The target was a PIN domain-containing protein from Pseudomonadota, possibly a single domain of a longer chain. The site was a largely nonpolar patch of helix and strand, edged by lysines and a loop.

Target sequence: MKFNPSHAVVDADVARASGGSDHPISKSSREVLLGIKNCNIEVVFCPILLSEWKKHKSLFATQWLSSMVAKKKFRVIPSNAITTHEIEKAGLSEVDKGVALKDAHVVDIALSTGNFIASNDKTARSVFSNIANVSPLLQDLIWIVPSEDSEKLIAVFSEGGYTPKSWLIRAA

Starting nanobody (VHH): QVQLVESGGGLVQPGGRLRLSCAASGFTSDIDYVQWYRQSPGTERELVAAILDFPDILDYGDSVKGRFTISRDNAKTTVYLEMNSLKPEDTATYYCSAVGKYGTYWGRGTQVTVSS

Computed backbone of the complex, before any changes:
Amino acid sequence: MKFNPSHAVVDADVARASGGSDHPISKSSREVLLGIKNCNIEVVFCPILLSEWKKHKSLFATQWLSSMVAKKKFRVIPSNAITTHEIEKAGLSEVDKGVALKDAHVVDIALSTGNFIASNDKTARSVFSNIANVSPLLQDLIWIVPSEDSEKLIAVFSEGGYTPKSWLIRAA
Amino acid sequence: QVQLVESGGGLVQPGGRLRLSCAASGFTSDIDYVQWYRQSPGTERELVAAILDFPDILDYGDSVKGRFTISRDNAKTTVYLEMNSLKPEDTATYYCSAVGKYGTYWGRGTQVTVSS
């Protein structure tokens, strides 16, 4: 499957991690943001996610978001109840439900726009991978973890390669 | 529930000015992104101006840059559109919009008519 998303949902933990340090997590988080910008991908928010970004105001993420607005590659849409319904039906433990519900709004707006999520939250990713095994609605999510995927991410963004299988939520 | 009420529209001569207000009530604490749109009969809605508190950005449609100014009161419950040097092409119903948890909220609109 060729990697060519039109929209991206970026979790607030990526914006928080994108600060100015040379730490690998910070660098990979900035690289995801720069890749989204350079590929003219539209970043999508809901009110909750925008508030979370506002709370975690790194200078880099603020400047990046400002540039996306200026490029007209910024959109705010409502979340909905679709992901919450899928979480409730999935037969999860109460702990795993709590993990998934915390990020349901991120998944909602991804499902509405193009199934592309960037987040460093590996625990949430694992729970949503399990949900995708029983939910056709979530089966096509692409969820990258910048802190682990940065080398593949740079190559795929700059060269227009195929989506790595490990990025698919159902690949596990 | 968020309710948006526009006011300040009316009839004005070319070159005139108007100030539109969008008053928000209800659950408004999550509303940082507010937009003004306009629509003439038979056309799609057109973005006129947007205000985004984070990042601190003001955005304008190309046809209104330099003539219109969007602003927000300190309590962040009212958004204004100052409209100067009005032209017949500005004739439209003006709507304010905000994105909420369960949908996009739209006001009922306020009519602006620019004619001799």

Numbering was sequential along each chain, not by an antibody scheme. All structures and outcomes came from a computational model and were not verified by experiment.

At the start, the binder's CDR2 lay against target L50, L65, V69, F74 and their neighbours, with a salt bridge from binder D59 to target K72. Binder Y33 and V99 met the strand at target V76. Each variant was built on and compared with the reference, the best design up to that point.

## Variant 1

D32→N + L58→T changed binder residues in CDR1 and CDR2, neither of which had steady contact with the target. The result was a predicted gain, and the variant became the reference.

N32 hydrogen-bonded to the backbone of target P47 and to S51, and packed against L50. Binder D53 also gained a salt bridge to target K54, while T58 stayed off the interface. An amide can donate hydrogen bonds where a carboxylate cannot, making N32 the likelier contributor, although it was not tested alone.

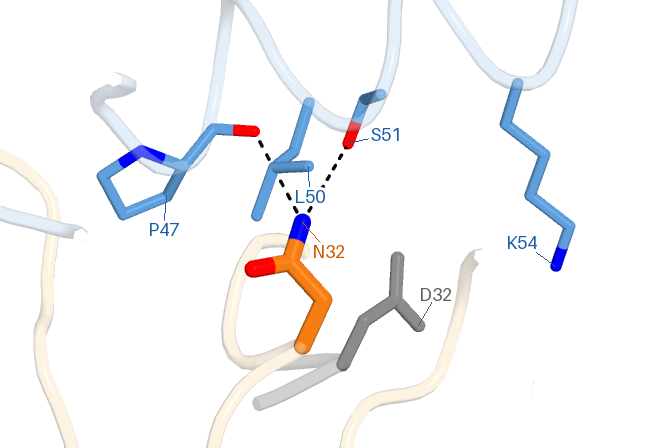
D32→N beside target P47, L50, S51 and K54, with the old side chain gray, the new one orange and target residues blue. Throughout, dashed lines are the polar contacts of just the one model drawn; a bond that most other predictions lack is treated as absent in the text.

## Variant 2

N32→I + D53→L replaced the binder's hydrogen-bonding partner for target P47 and S51 and its salt-bridge partner for target K54. Predicted affinity fell sharply.

The model could not place this binder reliably. Neither aliphatic side chain could supply the former polar interactions, which probably mattered.

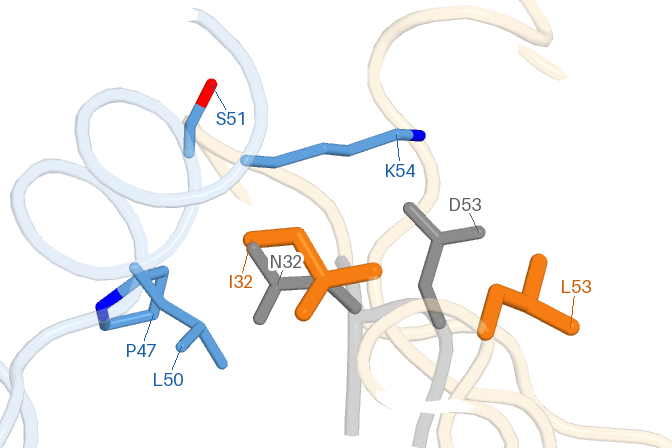
N32→I + D53→L with target P47, L50, S51 and K54.

## Variant 3

G103→R added a long, charged side chain in CDR3, where the glycine only grazed target P78. This variant was superior by the score, and R103 was carried forward.

The arginine likewise only brushed target P78. The gain belonged to this single substitution, but the contacts did not explain it.

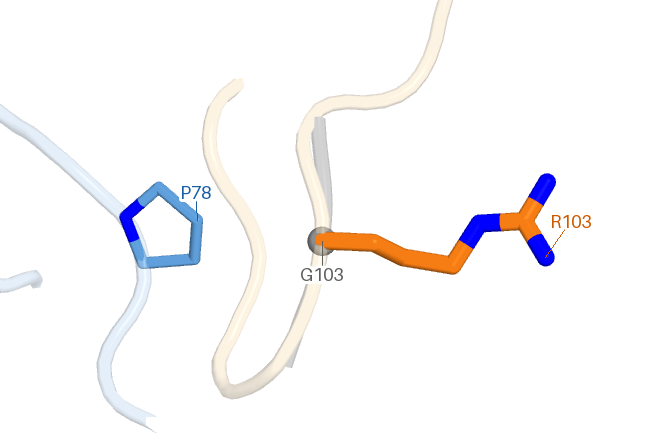
G103→R next to target P78.

## Variant 4

N32→D + D59→S restored the original aspartate where N32 met target P47, L50 and S51, and replaced the residue paired with target K72. A large predicted loss followed.

No dependable binding pose emerged. The starting design had docked with D32, so giving up the amide and the salt bridge together may have been the problem.

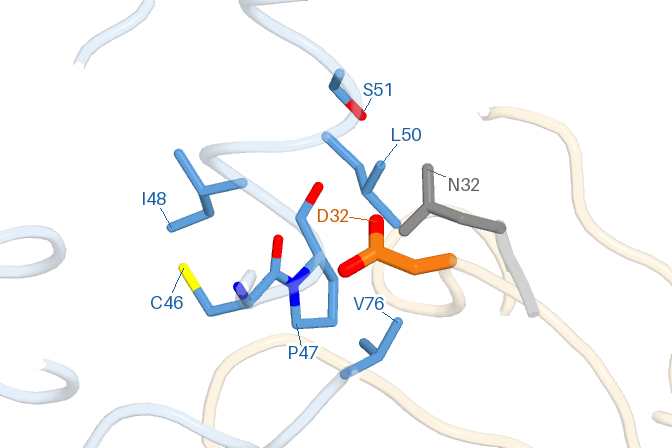
N32→D, overlaid on the reference pose, with target C46, P47, I48, L50, S51 and V76.

## Variant 5

N32→E + P55→G altered the binder's contact with target P47, L50 and S51 and a proline resting on target L65 and S66. Predicted affinity was far lower.

The binder's placement became uncertain. Glutamate is longer than asparagine and lacks its donor group, while glycine may have loosened CDR2. Either could have contributed.

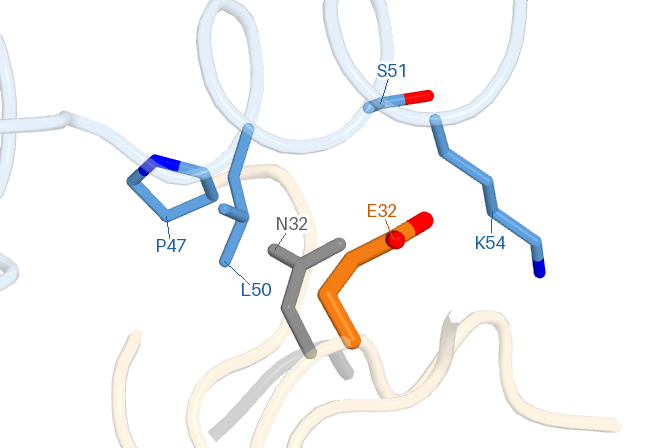
N32→E with target P47, L50, S51 and K54.

## Variant 6

N32→S + D59→K shortened the side chain bonded to target S51 and reversed the charge facing target K72. The variant was inferior by the score.

S32 made only marginal contact with target P47, and K59 made no steady contact. Serine was probably too short to stand in for asparagine, and lysine would be expected to repel target K72.

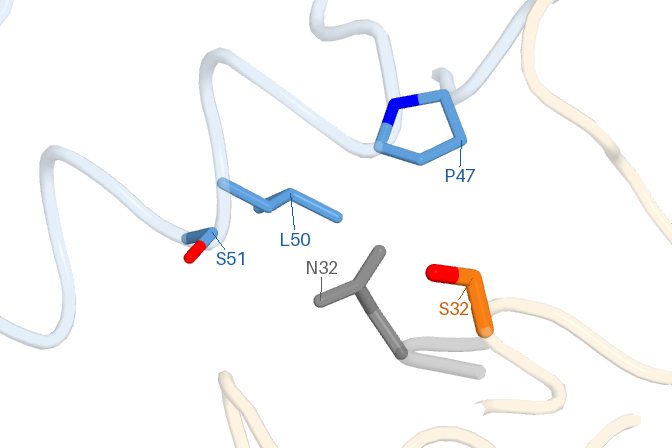
N32→S with target P47, L50 and S51.

## Variant 7

D30→S + K101→L + Y102→L changed one CDR1 and two CDR3 residues. D30 had no steady contact, K101 packed against target I48 and bonded backbone to backbone with S79, and Y102 lay against target S79 and N80. Predicted affinity fell.

S30 remained free of the target. L101 kept the lysine's contacts and added a backbone hydrogen bond to target S79, whereas L102 reached only N80. Losing the broad aromatic ring was a plausible cause, though not an isolated one.

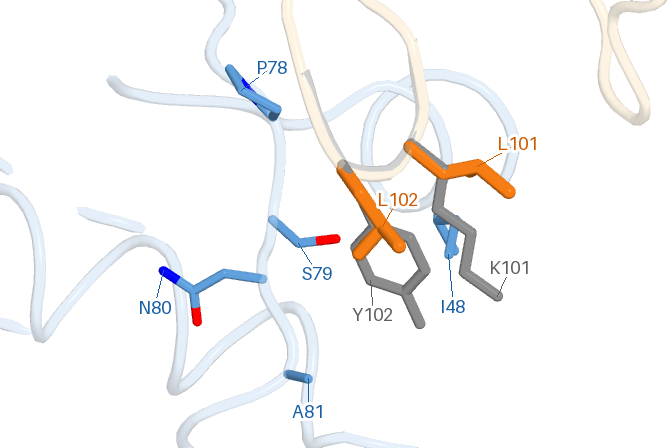
K101→L + Y102→L with target I48, P78, S79, N80 and A81.

## Variant 8

L52→R + G100→R + K101→R introduced three arginines. L52 had packed against target F74, G100 had skimmed target P47 and P78, and K101 had engaged target I48 and S79. The predicted loss was large.

The model found no convincing complex. A charge in the nonpolar patch around target F74, or bulk in place of G100, seemed more disruptive than the conservative change at binder position 101.

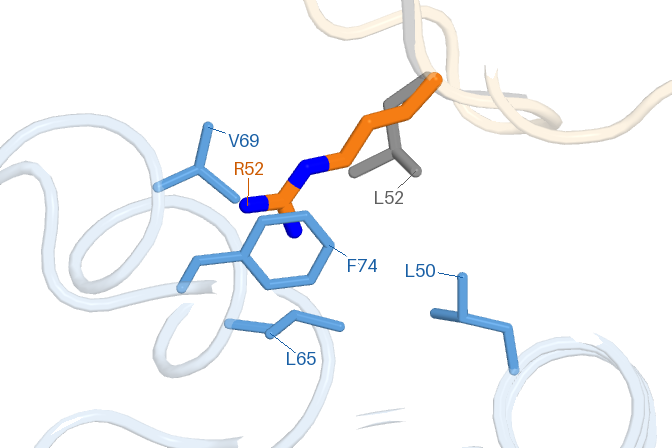
L52→R, overlaid on the reference pose, with target L50, L65, V69 and F74.

## Variant 9

D30→P + F54→I + K101→R involved all three CDRs. D30 had no steady contact, F54 lay against target W53, K54, K57, T62 and L65, and K101 met target I48 and S79. Predicted affinity rose, and all three substitutions entered the reference.

P30 lightly touched target P47 and S51, and R101 kept the lysine's contacts while adding a backbone hydrogen bond to target S79. I54 retained only target K54 and K57. Binder L52 and I57 gained contact with target L65 as P55 lost it, and D53 now also packed against target K54. The smaller residue may have let CDR2 settle differently, but no substitution could be credited alone.

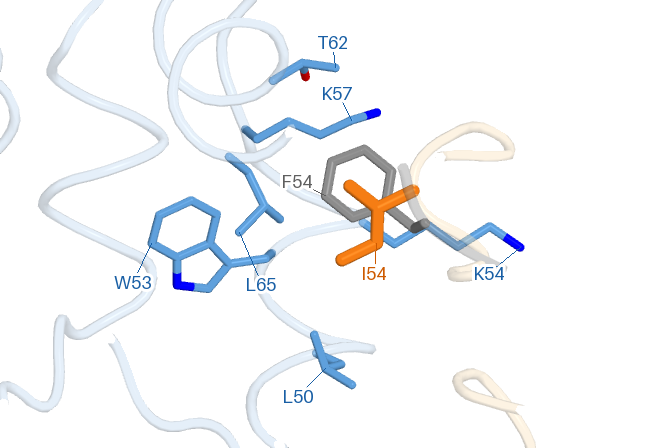
F54→I with target L50, W53, K54, K57, T62 and L65.

## Variant 10

P30→G + Y33→L + V99→A made three binder side chains smaller. P30 had grazed target P47 and S51, Y33 had covered target F74 and V76, and V99 had packed against target P47, V76, I77 and P78. By the score, the variant was far inferior.

G30 made no steady contact, L33 kept only target V76, and A99 just reached target P47 and V76. Thinner packing over the target's nonpolar strand surface was the likely reason.

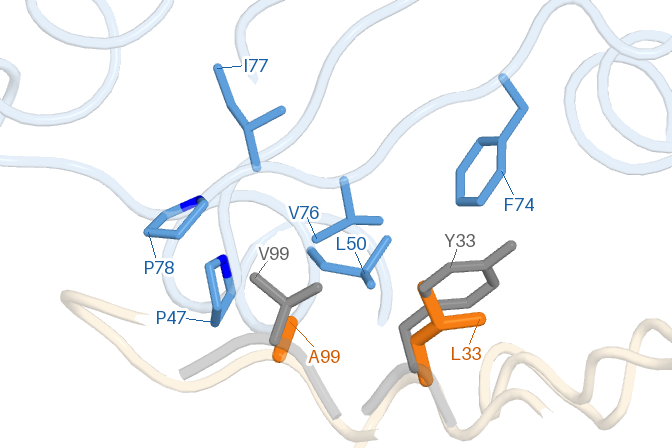
V99→A + Y33→L with target P47, L50, F74, V76, I77 and P78.

## Variant 11

Y33→Q + I54→Y replaced the ring lying on target F74 and V76 and enlarged the residue against target K54 and K57. Predicted affinity dropped steeply.

No pose was trustworthy. Binder position 54 had accommodated an aromatic ring before, so suspicion fell more on the polar glutamine facing a nonpolar surface.

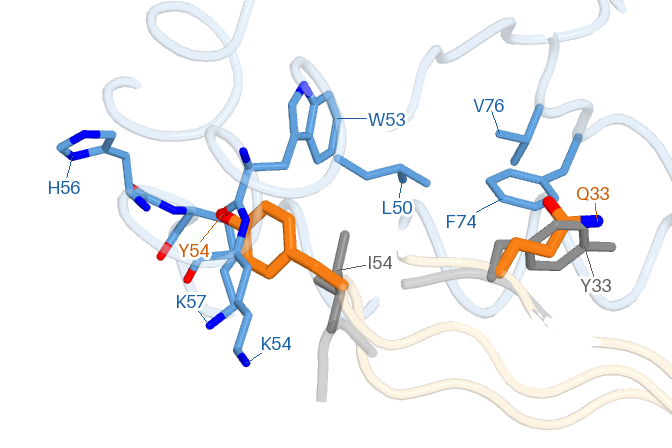
I54→Y + Y33→Q, overlaid on the reference pose, with target L50, W53, K54, H56, K57, F74 and V76.

## Variant 12

I31→P + L52→I changed a CDR1 residue without steady contact and a leucine packed against target L50, L65 and F74. Predicted affinity was higher, and this variant took over as the reference.

I52 kept target L50 and F74 and exchanged L65 for V69, while P31 stayed clear of the target. The β-branched side chain may have fitted the patch better, or a second consecutive proline may have stiffened CDR1.

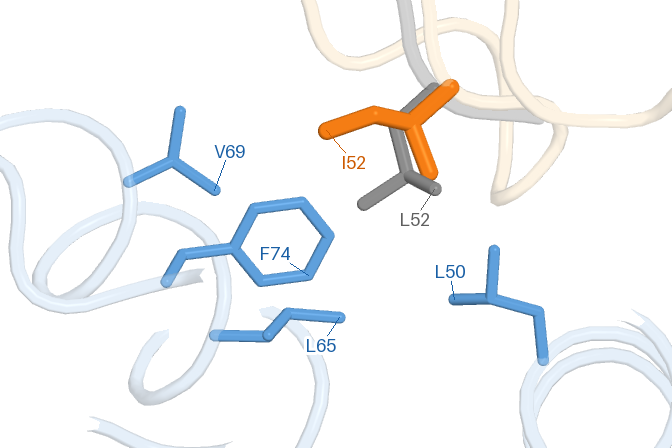
L52→I with target L50, L65, V69 and F74.

## Variant 13

Y33→R + Y102→W replaced two binder tyrosines, the first lying on target F74 and V76 and the second on target S79 and N80. The pair brought a large predicted loss.

The binding geometry could not be established. Arginine probably suited the nonpolar strands poorly, consistent with the other replacements of Y33, although the bulkier tryptophan may also have interfered.

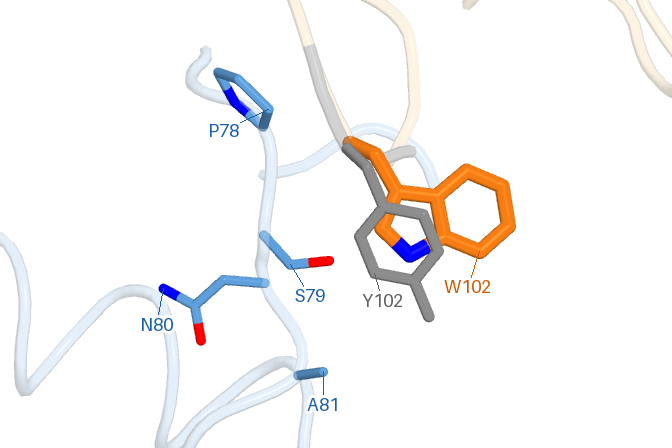
Y102→W, overlaid on the reference pose, with target P78, S79, N80 and A81.

## Variant 14

N32→L + R101→E exchanged the amide bonded to target P47 and S51 and reversed the charge of the residue at target I48 and S79. Predicted affinity declined.

L32 packed against target L50 and S51 without hydrogen bonds. E101 kept target I48 and the backbone-to-backbone bond with S79 but lost the additional backbone bond, and binder D59 gained packing against target K72. Nonpolar contact apparently did not make up for the lost hydrogen bonds, though the charge reversal may also have counted.

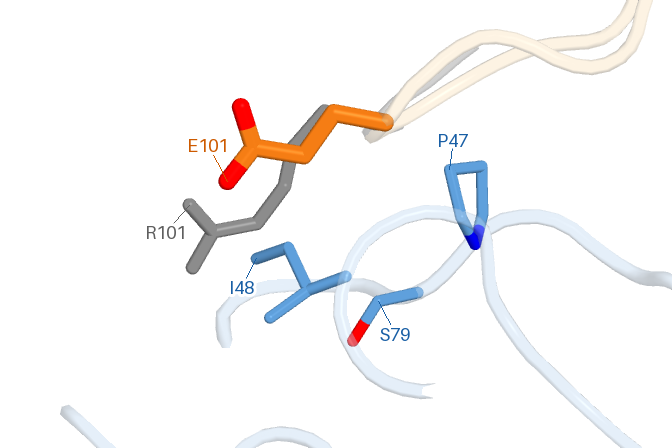
R101→E with target P47, I48 and S79.

## Variant 15

N32→I + I57→W + R101→S altered three contact points. N32 had met target P47, L50 and S51, I57 had lain along target L65, S66 and V69, and R101 had engaged target I48 and S79. The variant was much inferior by the score.

The model gave no reliable placement. Beyond the loss of the N32 amide, tryptophan may have crowded the target helix, and serine may have been too short to pack against target I48.

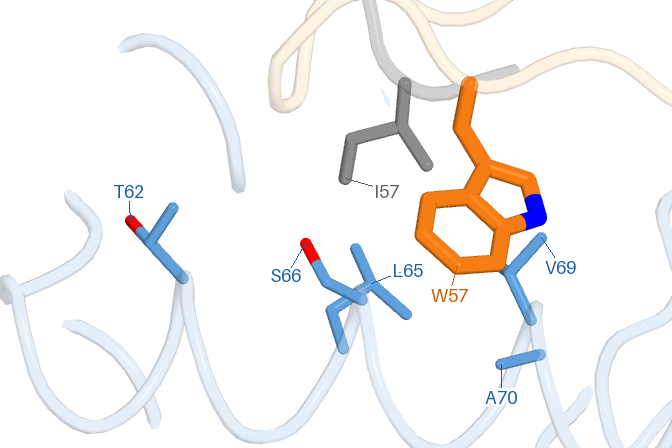
I57→W with target T62, L65, S66, V69 and A70.

## Variant 16

D53→E + T104→R lengthened the acid that packed and paired with target K54 and replaced a threonine grazing target P78. Predicted affinity fell heavily.

E53 made no steady contact, while R104 formed a salt bridge with target E88, outside the established site. Binder I54 lost target K54, and binder Y102 lost target S79. This suggested that the binder had shifted, trading established contacts for a peripheral one.

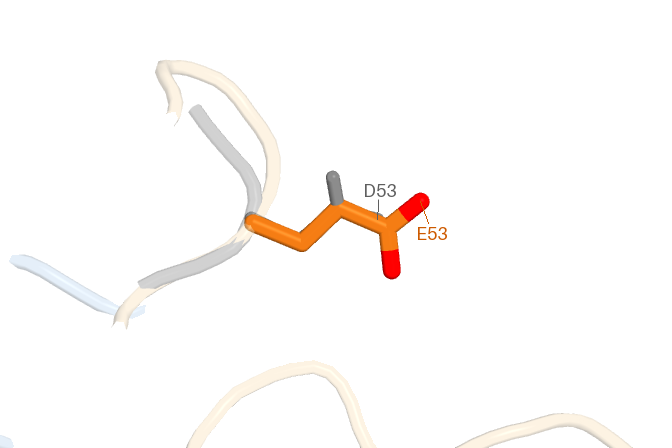
D53→E, with the reference binder overlaid on the new pose and no target residue near enough to draw.

## What the predictions favored

Variant 12 was the best design overall, with a confidently modelled interface and a large predicted gain over the start. It carried D30→P + I31→P + D32→N + L52→I + F54→I + L58→T + K101→R + G103→R.

Final sequence: QVQLVESGGGLVQPGGRLRLSCAASGFTSPPNYVQWYRQSPGTERELVAAIIDIPDITDYGDSVKGRFTISRDNAKTTVYLEMNSLKPEDTATYYCSAVGRYRTYWGRGTQVTVSS

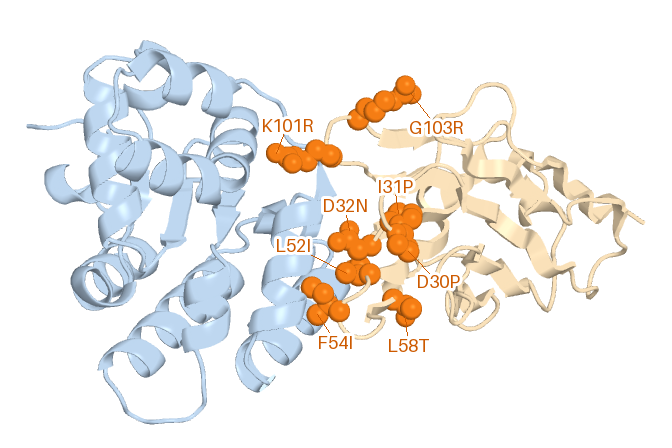
The whole final complex, with the target pale blue, the binder pale orange and side chains differing from the start as orange spheres.

Most substitutions were made in groups, so preferences at single positions remained inferences. The predictions favored a nonpolar core: aromatic binder Y33 over target F74 and V76, binder V99 against target P47 and V76 to P78, and medium-sized aliphatic residues at binder positions 52, 54 and 57 against target L50, K54, L65, V69 and F74.

Around that core, they favored an asparagine at binder position 32 to bond with target P47 and S51, and aspartates at 53 and 59 to pair with target K54 and K72. At the target loop, they favored a long side chain at binder position 101, packing against target I48 while its backbone bonded to S79, and a tyrosine at 102. Binder R103 gave a predicted gain without an evident contact to account for it.

The predictions disfavored variants that replaced binder N32 or either salt-bridging aspartate, put polar or charged groups at 33 or 52, shrank 33 and 99, or added bulk at 57, 100 or 102.